# Editing an antibody Fv against Streptococcus DrrA

The binder covers a mostly helical surface of the daunorubicin resistance ATP-binding protein DrrA from Streptococcus, where hydrophobic, polar and charged side chains lie close together. The target sequence may represent a single domain of the protein.

Target: MKTLSFELLPGQSHLVSHYEGLPDMTIDRQGNSLNIEFDSSCYQSADIIKQTLSDFEIRDLKMMDTDIEDIIRRFYRKEL

Starting Fv: VH: EVQLQQSGAELVKAGASVKLSCPASGLDFKLLEAHWVKQRPEQGLEWIGRINPLFGSTKFDPKFQGKATITADTSSNTAYLQLSSLTSEDTAVYYCARAQRFILKYWGQGTTLTVSS VL: DIQMTQSSSSFSVSLGDRVTITCKATEDISNVLAWYQQKPGSAPRLLISGASNLETGVPSRFSGSGSGKDYTLSITSLQTEDVATYYCQQHKKDPLTFGGGTKLEIK

Modelled complex:
């Protein structure tokens, strides 16, 4: 699992619904932040970046390797 | 120059199926949603559905579920509309359009479909 | 589904008129609205996006306004090439829906 985080320019948050419902992909939005968690065995990060840059006006983007962070969180949650 | 050159007019018998094509040129359309819009003679515009060519995901107006299938071939930059179990209600002009930032910006010339009894 | 209503199906107009075409949505569409022009035998042409943003190459005599559920397209100083049918369209929610169209006819 990987996460791409995009900071959208204002006024675009309503358009995120076009990405909802894709298999093996989870969309999380908070204000102008668009976070896409996806299975990297099913999707290429480059394709998601290209598509999102084509669809939205972007201020910034980040890529995070959620496999390591998510494993730590799941382990911690299991012990709690 | 951006061009969406839709396939030519079709005359098809009721009960058959038809597949319409919409090759695009002049821009890299791999990332642009392809939409199909129906217009019956002297009627308004009806949205049929769309496909994201990169991910292959589709959405349809419920009225066209089971009637319409939308596919794309990214290597040829072509979108397709297949209509099944044709009736006289399917006689219309069918437009393809490519969305930019989710707005139907580039339009094909339309394909006239006539369904005969 | 969001329904779009254009209350007038046609207007009789004269050259040089100011024309106002209205479009009403059944729910708030937050300016997620486009206007199209269609001439007989031709595909629709995008005029306005985001309720008020003029598409490149569209004459400045066209303007769009509105908010919430209620939107208008205005044409100042109508010209012969403006005789067409005009459609509003929302893209806030699937399915995308068009208004019924408003046809301009010369008196």
């Amino acid at each position: 699992m990987k996460t791409l985080s995009f900071e959208l320019l204002p006024g675009q948050s309503h358009l995120v619904s076009h990405y909802e419902g894709l298999p093996d992909m989870t969309i999380d939005r908070q204000g102008n932040s668009l976070n896409i968690e996806f299975d990297s065995s099913c999707y290429q990060s480059a394709d998601i970046i290209k598509q999102t840059l084509s669809d939205f006006e972007i201020r910034d983007l980040k890529m995070m390797d959620t496999d390591i962070e998510d494993i730590i969180r799941r382990f911690y949650r299991k012990e709690l | 120059e951006v061009q969406l050159q839709q396939s030519g007019a079709e005359l098809v018998k009721a009960g058959a199926s038809v597949k319409l094509s919409c090759p695009a040129s002049g821009l890299d359309f791999k990332l642009l949603e392809a939409h199909w819009v129906k217009q019956r003679p002297e009627q308004g515009l009806e949205w049929i559905g769309r496909i994201n060519p990169l991910f292959g995901s589709t959405k349809f107006d419920p009225k066209f579920q089971g009637k319409a299938t939308i596919t794309a071939d990214t290597s040829s930059n072509t979108a397709y509309l297949q209509l099944s179990s044709l009736t006289s209600e399917d006689t219309a002009v069918y437009y393809c359009a490519r969305a930019q930032r989710f707005i139907l910006k580039y339009w094909g010339q339309g394909t006239t479909l006539t369904v005969s009894s | 589904d969001i329904q779009m209503t254009q209350s007038s199906s046609s207007f009789s107009v004269s050259l040089g008129d100011r024309v106002t075409i209205t479009c009403k949505a059944t729910e708030d569409i937050s300016n997620v609205l486009a206007w199209y022009q269609q001439k007989p035998g031709s595909a629709p042409r995008l005029l306005i996006s985001g309720a008020s943003n003029l598409e490149t190459g569209v004459p400045s005599r066209f303007s769009g306004s509105g908010s919430g559920k209620d939107y208008t397209l205005s044409i100042t100083s109508l010209q012969t090439e403006d005789v067409a049918t005009y459609y509003c369209q929302q893209h806030k929610k699937d399915p995308l829906t068009f208004g019924g169209g408003t046809k301009l006819e010369i008196k």

Structures and outcomes are computed, not measured, with each edit's effect inferred from how a structure prediction model rates the interface. Binder residues carry H: or L: for the heavy or light chain, and target residues have no prefix. Numbering is sequential along each chain. Each mutant is made from, and compared with, the incumbent, the best design so far.

At the start, H:Phe102 in CDR-H3 rests against Leu15, His18, Asp55 and Phe56, while H:Phe55 in CDR-H2 covers Leu22, Tyr43, Ile48 and Gln51. H:Asn52 and the backbone of H:Leu31 hydrogen-bond to Gln51, and L:Val32 meets His14.

## H:R50Y + H:L54I

This CDR-H2 mutant scores below the starting design, which remains the incumbent. Before the edits, H:Arg50 lies against His18 and H:Leu54 against Asp47. The mutant removes a positive charge and moves a side-chain branch closer to the backbone, but the model cannot place it reliably, so contacts do not explain the loss.

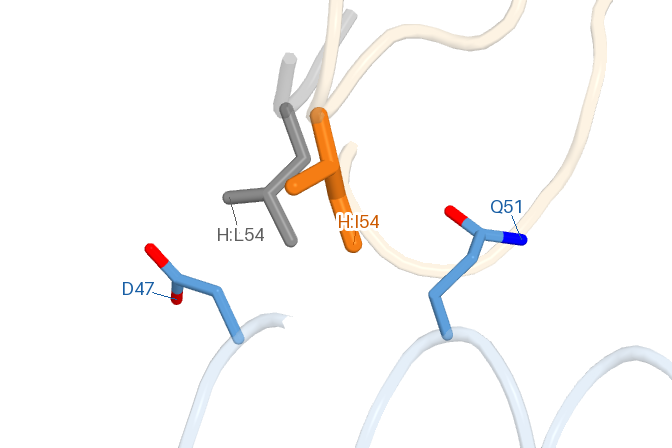
H:L54I is shown near Asp47 and Gln51, with the old side chain gray, the new one orange and target residues blue. Throughout, dashed lines are the polar contacts of just the one model drawn; the description keeps to bonds found in a majority of the models.

## H:G56R + L:H91Y

The pair is predicted to bind more tightly and is carried forward. In CDR-L3, L:His91 only grazes Leu15, whereas L:Tyr91 packs against it and makes a backbone hydrogen bond to His18. H:Phe102 gains Tyr19, L:Ser30 replaces L:Val32 against His14, and H:Glu33 loses its hydrogen bond to His18. Position H:56 makes no lasting contact in either form, so the larger ring at L:91 is the likelier cause, though neither edit is tested alone.

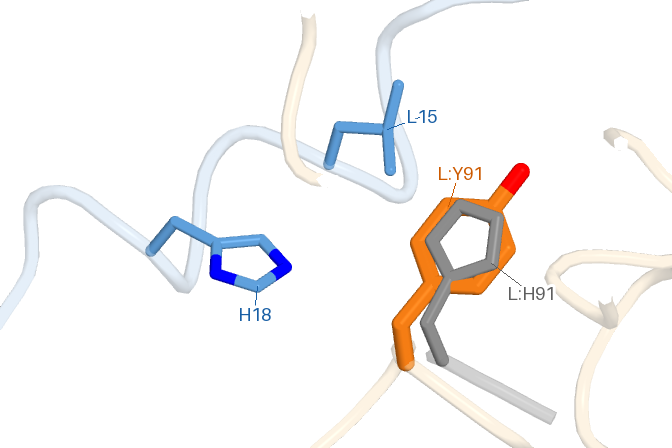
L:H91Y is shown with Leu15 and His18.

## H:L32M + H:F102L

This mutant is expected to be a far weaker binder and is discarded. H:Phe102 spans Leu15, His18, Tyr19, Asp55 and Phe56, but leucine reaches only His14 and His18. In CDR-H1, H:Met32 loses the faint contact of H:Leu32 with Ser54. The pose shifts and, although new contacts form elsewhere, L:Tyr91 lets go of Leu15 and His18. Loss of the bridging aromatic ring is a plausible reason.

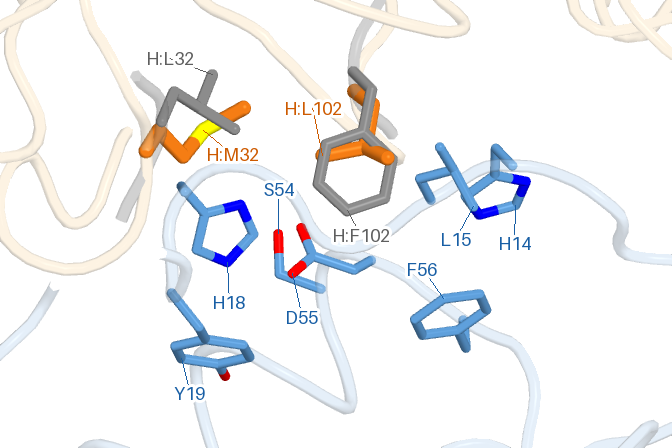
H:L32M + H:F102L is shown among His14, Leu15, His18, Tyr19, Ser54, Asp55 and Phe56.

## H:L54F + H:F102L

The combination scores far below the incumbent and is not kept. It enlarges H:Leu54, which sits on Asp47 and Gln51, and again removes the ring at H:102. No dependable pose emerges. Two large losses now share H:F102L, which casts suspicion on that edit without clearing its partners.

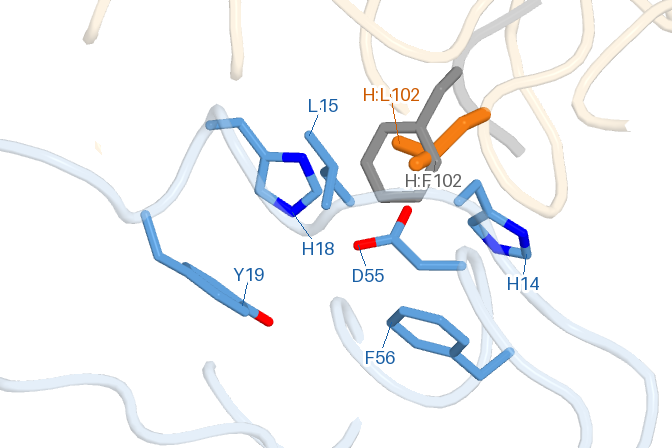
H:F102L appears with His14, Leu15, His18, Tyr19, Asp55 and Phe56.

## L:S30Y

With this single CDR-L1 edit, the Fv is more likely to bind, by the model, and becomes the incumbent. Both serine and tyrosine contact His14, but tyrosine offers the imidazole a broader, aromatic surface. Nearby, L:Val32 gains a contact with Leu15. Fuller coverage of this helix probably accounts for the improvement.

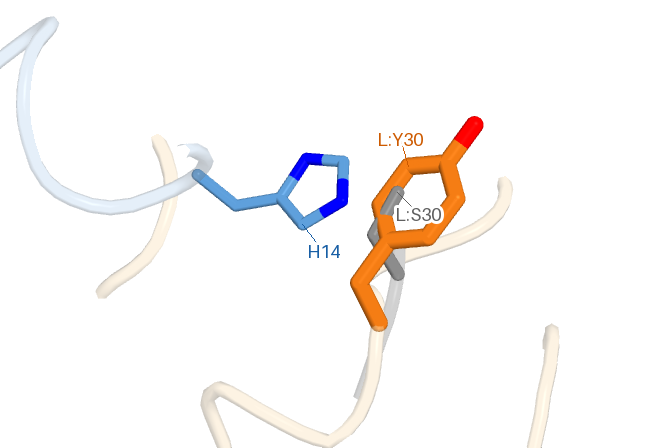
L:S30Y is shown beside His14.

## H:L54Q + H:R101Y

The mutant is predicted to bind much more weakly, so the incumbent stands. Glutamine makes position H:54 polar where leucine meets Asp47 and Gln51. In CDR-H3, H:Arg101 lies along Asp55 and Glu57 and forms a salt bridge with the latter, which tyrosine cannot reproduce. The new pose is too uncertain to show which change matters.

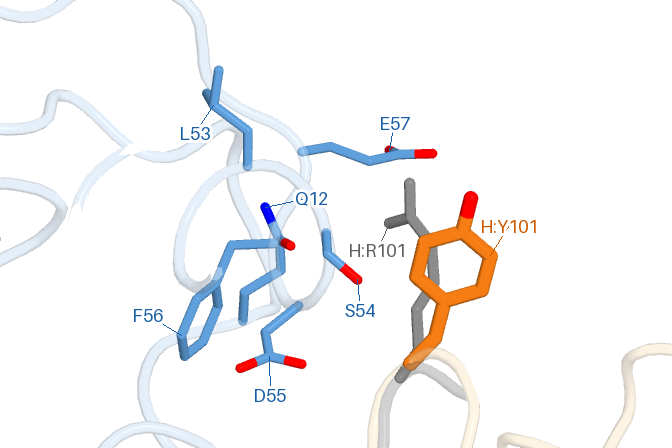
H:R101Y, laid onto the earlier design's pose, is shown with Gln12 and Leu53 through Glu57.

## H:K30E + L:K92L

These edits score about level with the incumbent and are not adopted. Neither lysine nor glutamate at H:30, in CDR-H1, holds a contact with the target. In CDR-L3, L:Leu92 adds packing against His14 and retains the backbone hydrogen bond to Ser17, a bond that needs no particular side chain.

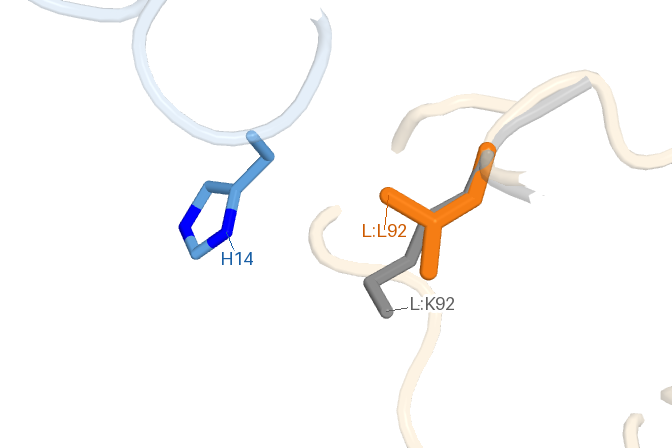
L:K92L is shown next to His14.

## L:K92R

Predicted binding is essentially unchanged by this conservative edit, and lysine stays. L:Arg92 keeps the bond to Ser17, leans on His14 and hydrogen-bonds to that residue's backbone. The added contacts bring no evident benefit, suggesting that the side chain here matters little.

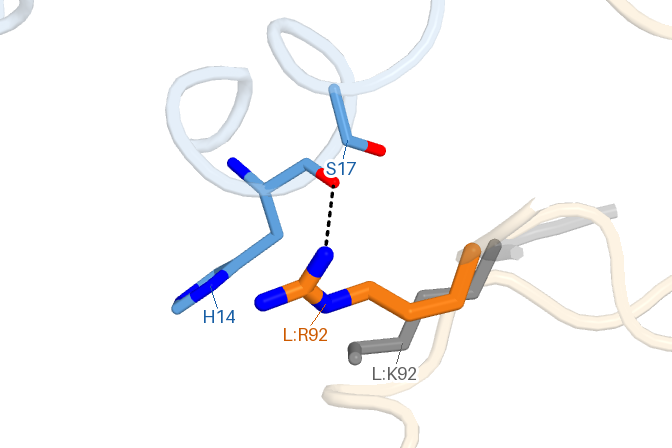
L:K92R is shown with His14 and Ser17.

## H:E33R + H:R50H

This mutant is expected to be a stronger binder and takes over as the incumbent. In CDR-H1, H:Glu33 has no stable partner, whereas H:Arg33 forms a salt bridge with Asp55. H:His50 gives up the marginal contact of H:Arg50 with His18, and H:Lys59 gains a hydrogen bond to the His18 backbone. Reversing a negative charge near an acidic loop is a reasonable explanation, but the two edits are not separated.

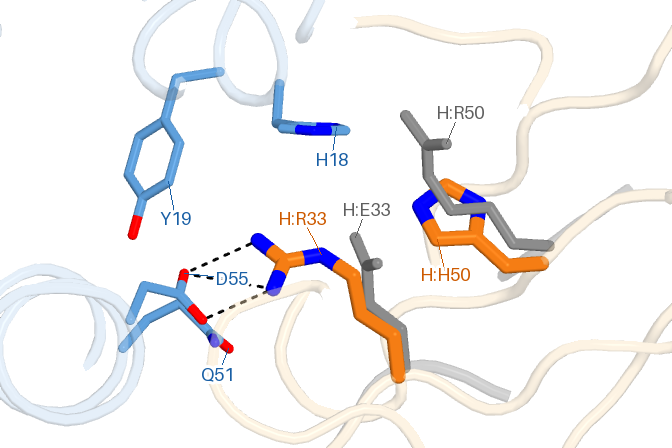
H:E33R + H:R50H is shown with His18, Tyr19, Gln51 and Asp55.

## H:R101Y

On its own, this edit scores below the incumbent and is rejected. Tyrosine packs along Ser54, Asp55, Phe56 and Glu57 and adds a hydrogen bond between its backbone and that of Ser54. However, the salt bridge to Glu57 disappears, and H:Leu31 loses Ser54. This acidic loop appears to favor a complementary charge over broader packing.

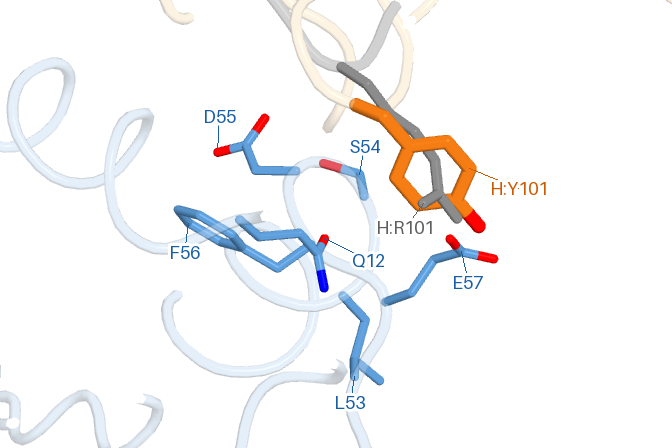
H:R101Y is shown with Gln12 and Leu53 through Glu57.

## H:K59R + H:F102A

By the model, this mutant is far less likely to bind, and it is dropped. H:Ala102 touches only His14 and Leu15, giving up His18, Tyr19, Asp55 and Phe56. In CDR-H2, H:Arg59 trades lysine's hydrogen bonds to the His18 and Glu20 backbones for one to the Ser17 backbone and packing on His18. H:Leu31 also loses Gln51 and Ser54. Another large loss thus accompanies removal of the H:102 ring, though again with a second edit present.

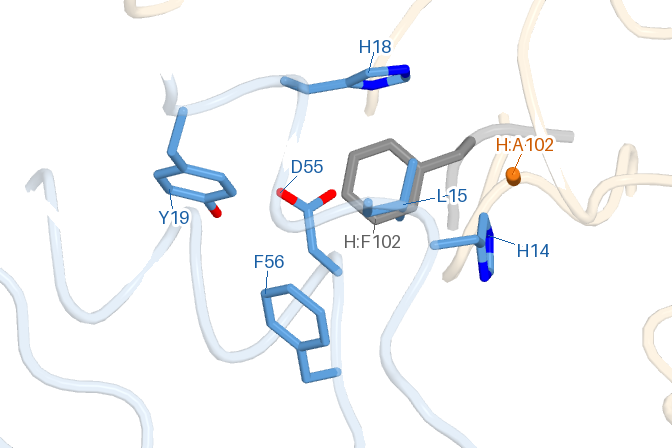
H:F102A is shown among His14, Leu15, His18, Tyr19, Asp55 and Phe56.

## H:K30E + L:K92L on the current incumbent

In this background the pair again scores about the same as the incumbent and is left out. H:Glu30 now forms a salt bridge with Lys50, where lysine has no partner. L:Leu92 adds packing on His14 and a backbone hydrogen bond to His18, while H:Leu54 gains Gln51 and H:Phe55 gains Met25. These additional contacts do not explain the flat result.

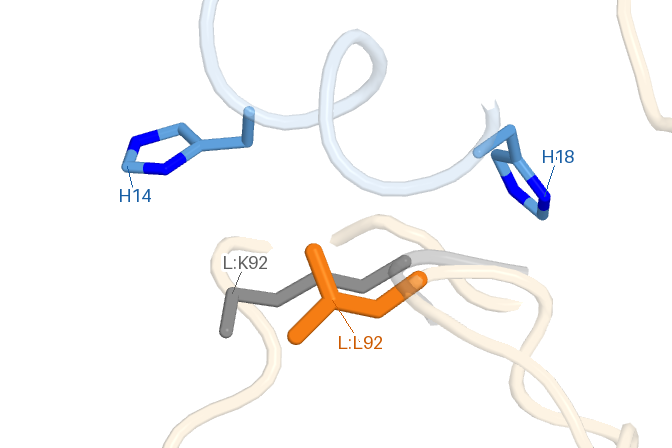
L:K92L is shown with His14 and His18.

## H:L54P + L:Y30E

The mutant is predicted to bind about as tightly as the incumbent, which is retained. H:Pro54 keeps Asp47 and adds Gln51, while L:Glu30 only brushes His14, where tyrosine packs. CDR-H1 redistributes its contacts: H:Leu31 releases Lys50, Gln51 and Ser54, H:Phe29 takes up Lys50, and H:Leu32 and the H:Arg33 backbone engage Gln51. Gains and losses may cancel, so neither edit is shown to be neutral alone.

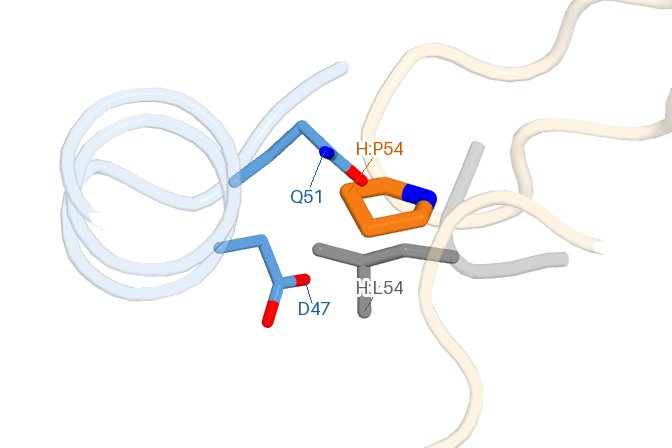
H:L54P is shown beside Asp47 and Gln51.

## H:L32V + H:R33I

This CDR-H1 mutant is expected to be a weaker binder and is set aside. H:Ile33 rests on Gln51 in place of arginine's salt bridge to Asp55, and position H:32 exchanges a glancing contact with Ser54 for one with Gln51. H:Leu31 and H:Asn52 both lose their hydrogen bonds to Gln51. New packing elsewhere apparently fails to make up for the lost polar interactions.

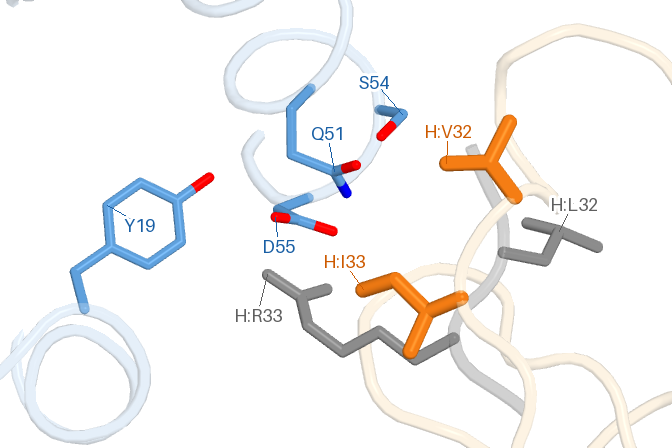
H:L32V + H:R33I is shown with Tyr19, Gln51, Ser54 and Asp55.

## H:N52S + L:Y91I

The model finds this mutant about as likely to bind as the incumbent, and neither edit is kept. H:Ser52 just reaches Gln51 and lacks asparagine's hydrogen bond. L:Ile91 loses Leu15 but preserves the backbone bond to His18. H:Phe55 trades Asp47 for Tyr19 and Met25, H:Leu54 gains Gln51, and H:Arg101 loses Asp55. The new packing may offset the losses.

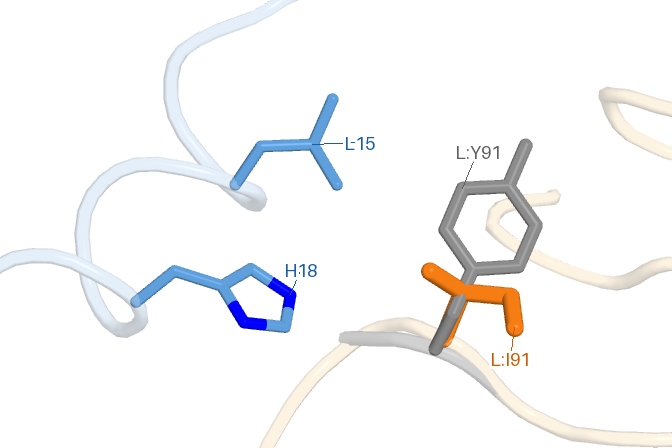
L:Y91I is shown with Leu15 and His18.

## The final design

The best design overall carries H:E33R + H:R50H + H:G56R + L:S30Y + L:H91Y. It scores far above the starting Fv, and its interface is predicted with moderate confidence.

Final Fv: VH: EVQLQQSGAELVKAGASVKLSCPASGLDFKLLRAHWVKQRPEQGLEWIGHINPLFRSTKFDPKFQGKATITADTSSNTAYLQLSSLTSEDTAVYYCARAQRFILKYWGQGTTLTVSS VL: DIQMTQSSSSFSVSLGDRVTITCKATEDIYNVLAWYQQKPGSAPRLLISGASNLETGVPSRFSGSGSGKDYTLSITSLQTEDVATYYCQQYKKDPLTFGGGTKLEIK

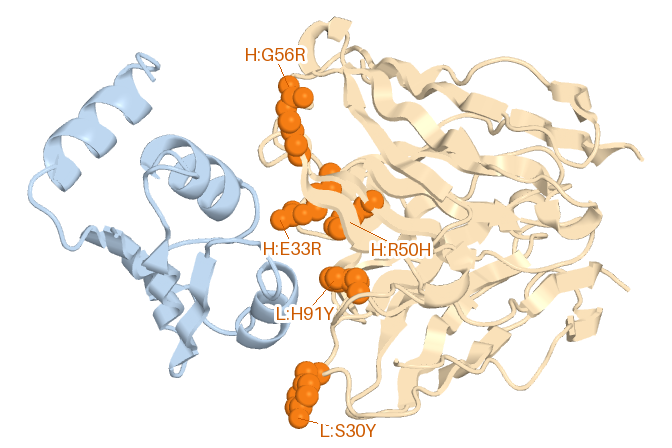
The whole final complex is shown with the target pale blue, the binder pale orange and the side chains that differ from the start as orange spheres.

## What this target wants from a binder

The predictions favor an aromatic ring at H:102, bridging Leu15, His18 and Tyr19 to Asp55 and Phe56. They also favor arginine at H:33 and H:101, opposite Asp55 and Glu57, and tyrosine over serine at L:30, against His14. H:Phe55 covers the patch around Leu22, Tyr43 and Ile48, although no edit tests it.

Tyrosine at L:91 and asparagine at H:52 suit Leu15 and Gln51, respectively, yet can be replaced together at little predicted cost. The same holds for L:Tyr30 when its change to glutamate accompanies proline at H:54. Positions H:30 and L:92 tolerate the edits tried, without benefit from their extra contacts.

The predictions disfavor smaller aliphatic residues at H:102 and the loss of either arginine facing the acidic loop. Of those three positions, only H:101 is tested alone, and there wider packing does not appear to compensate for a lost salt bridge.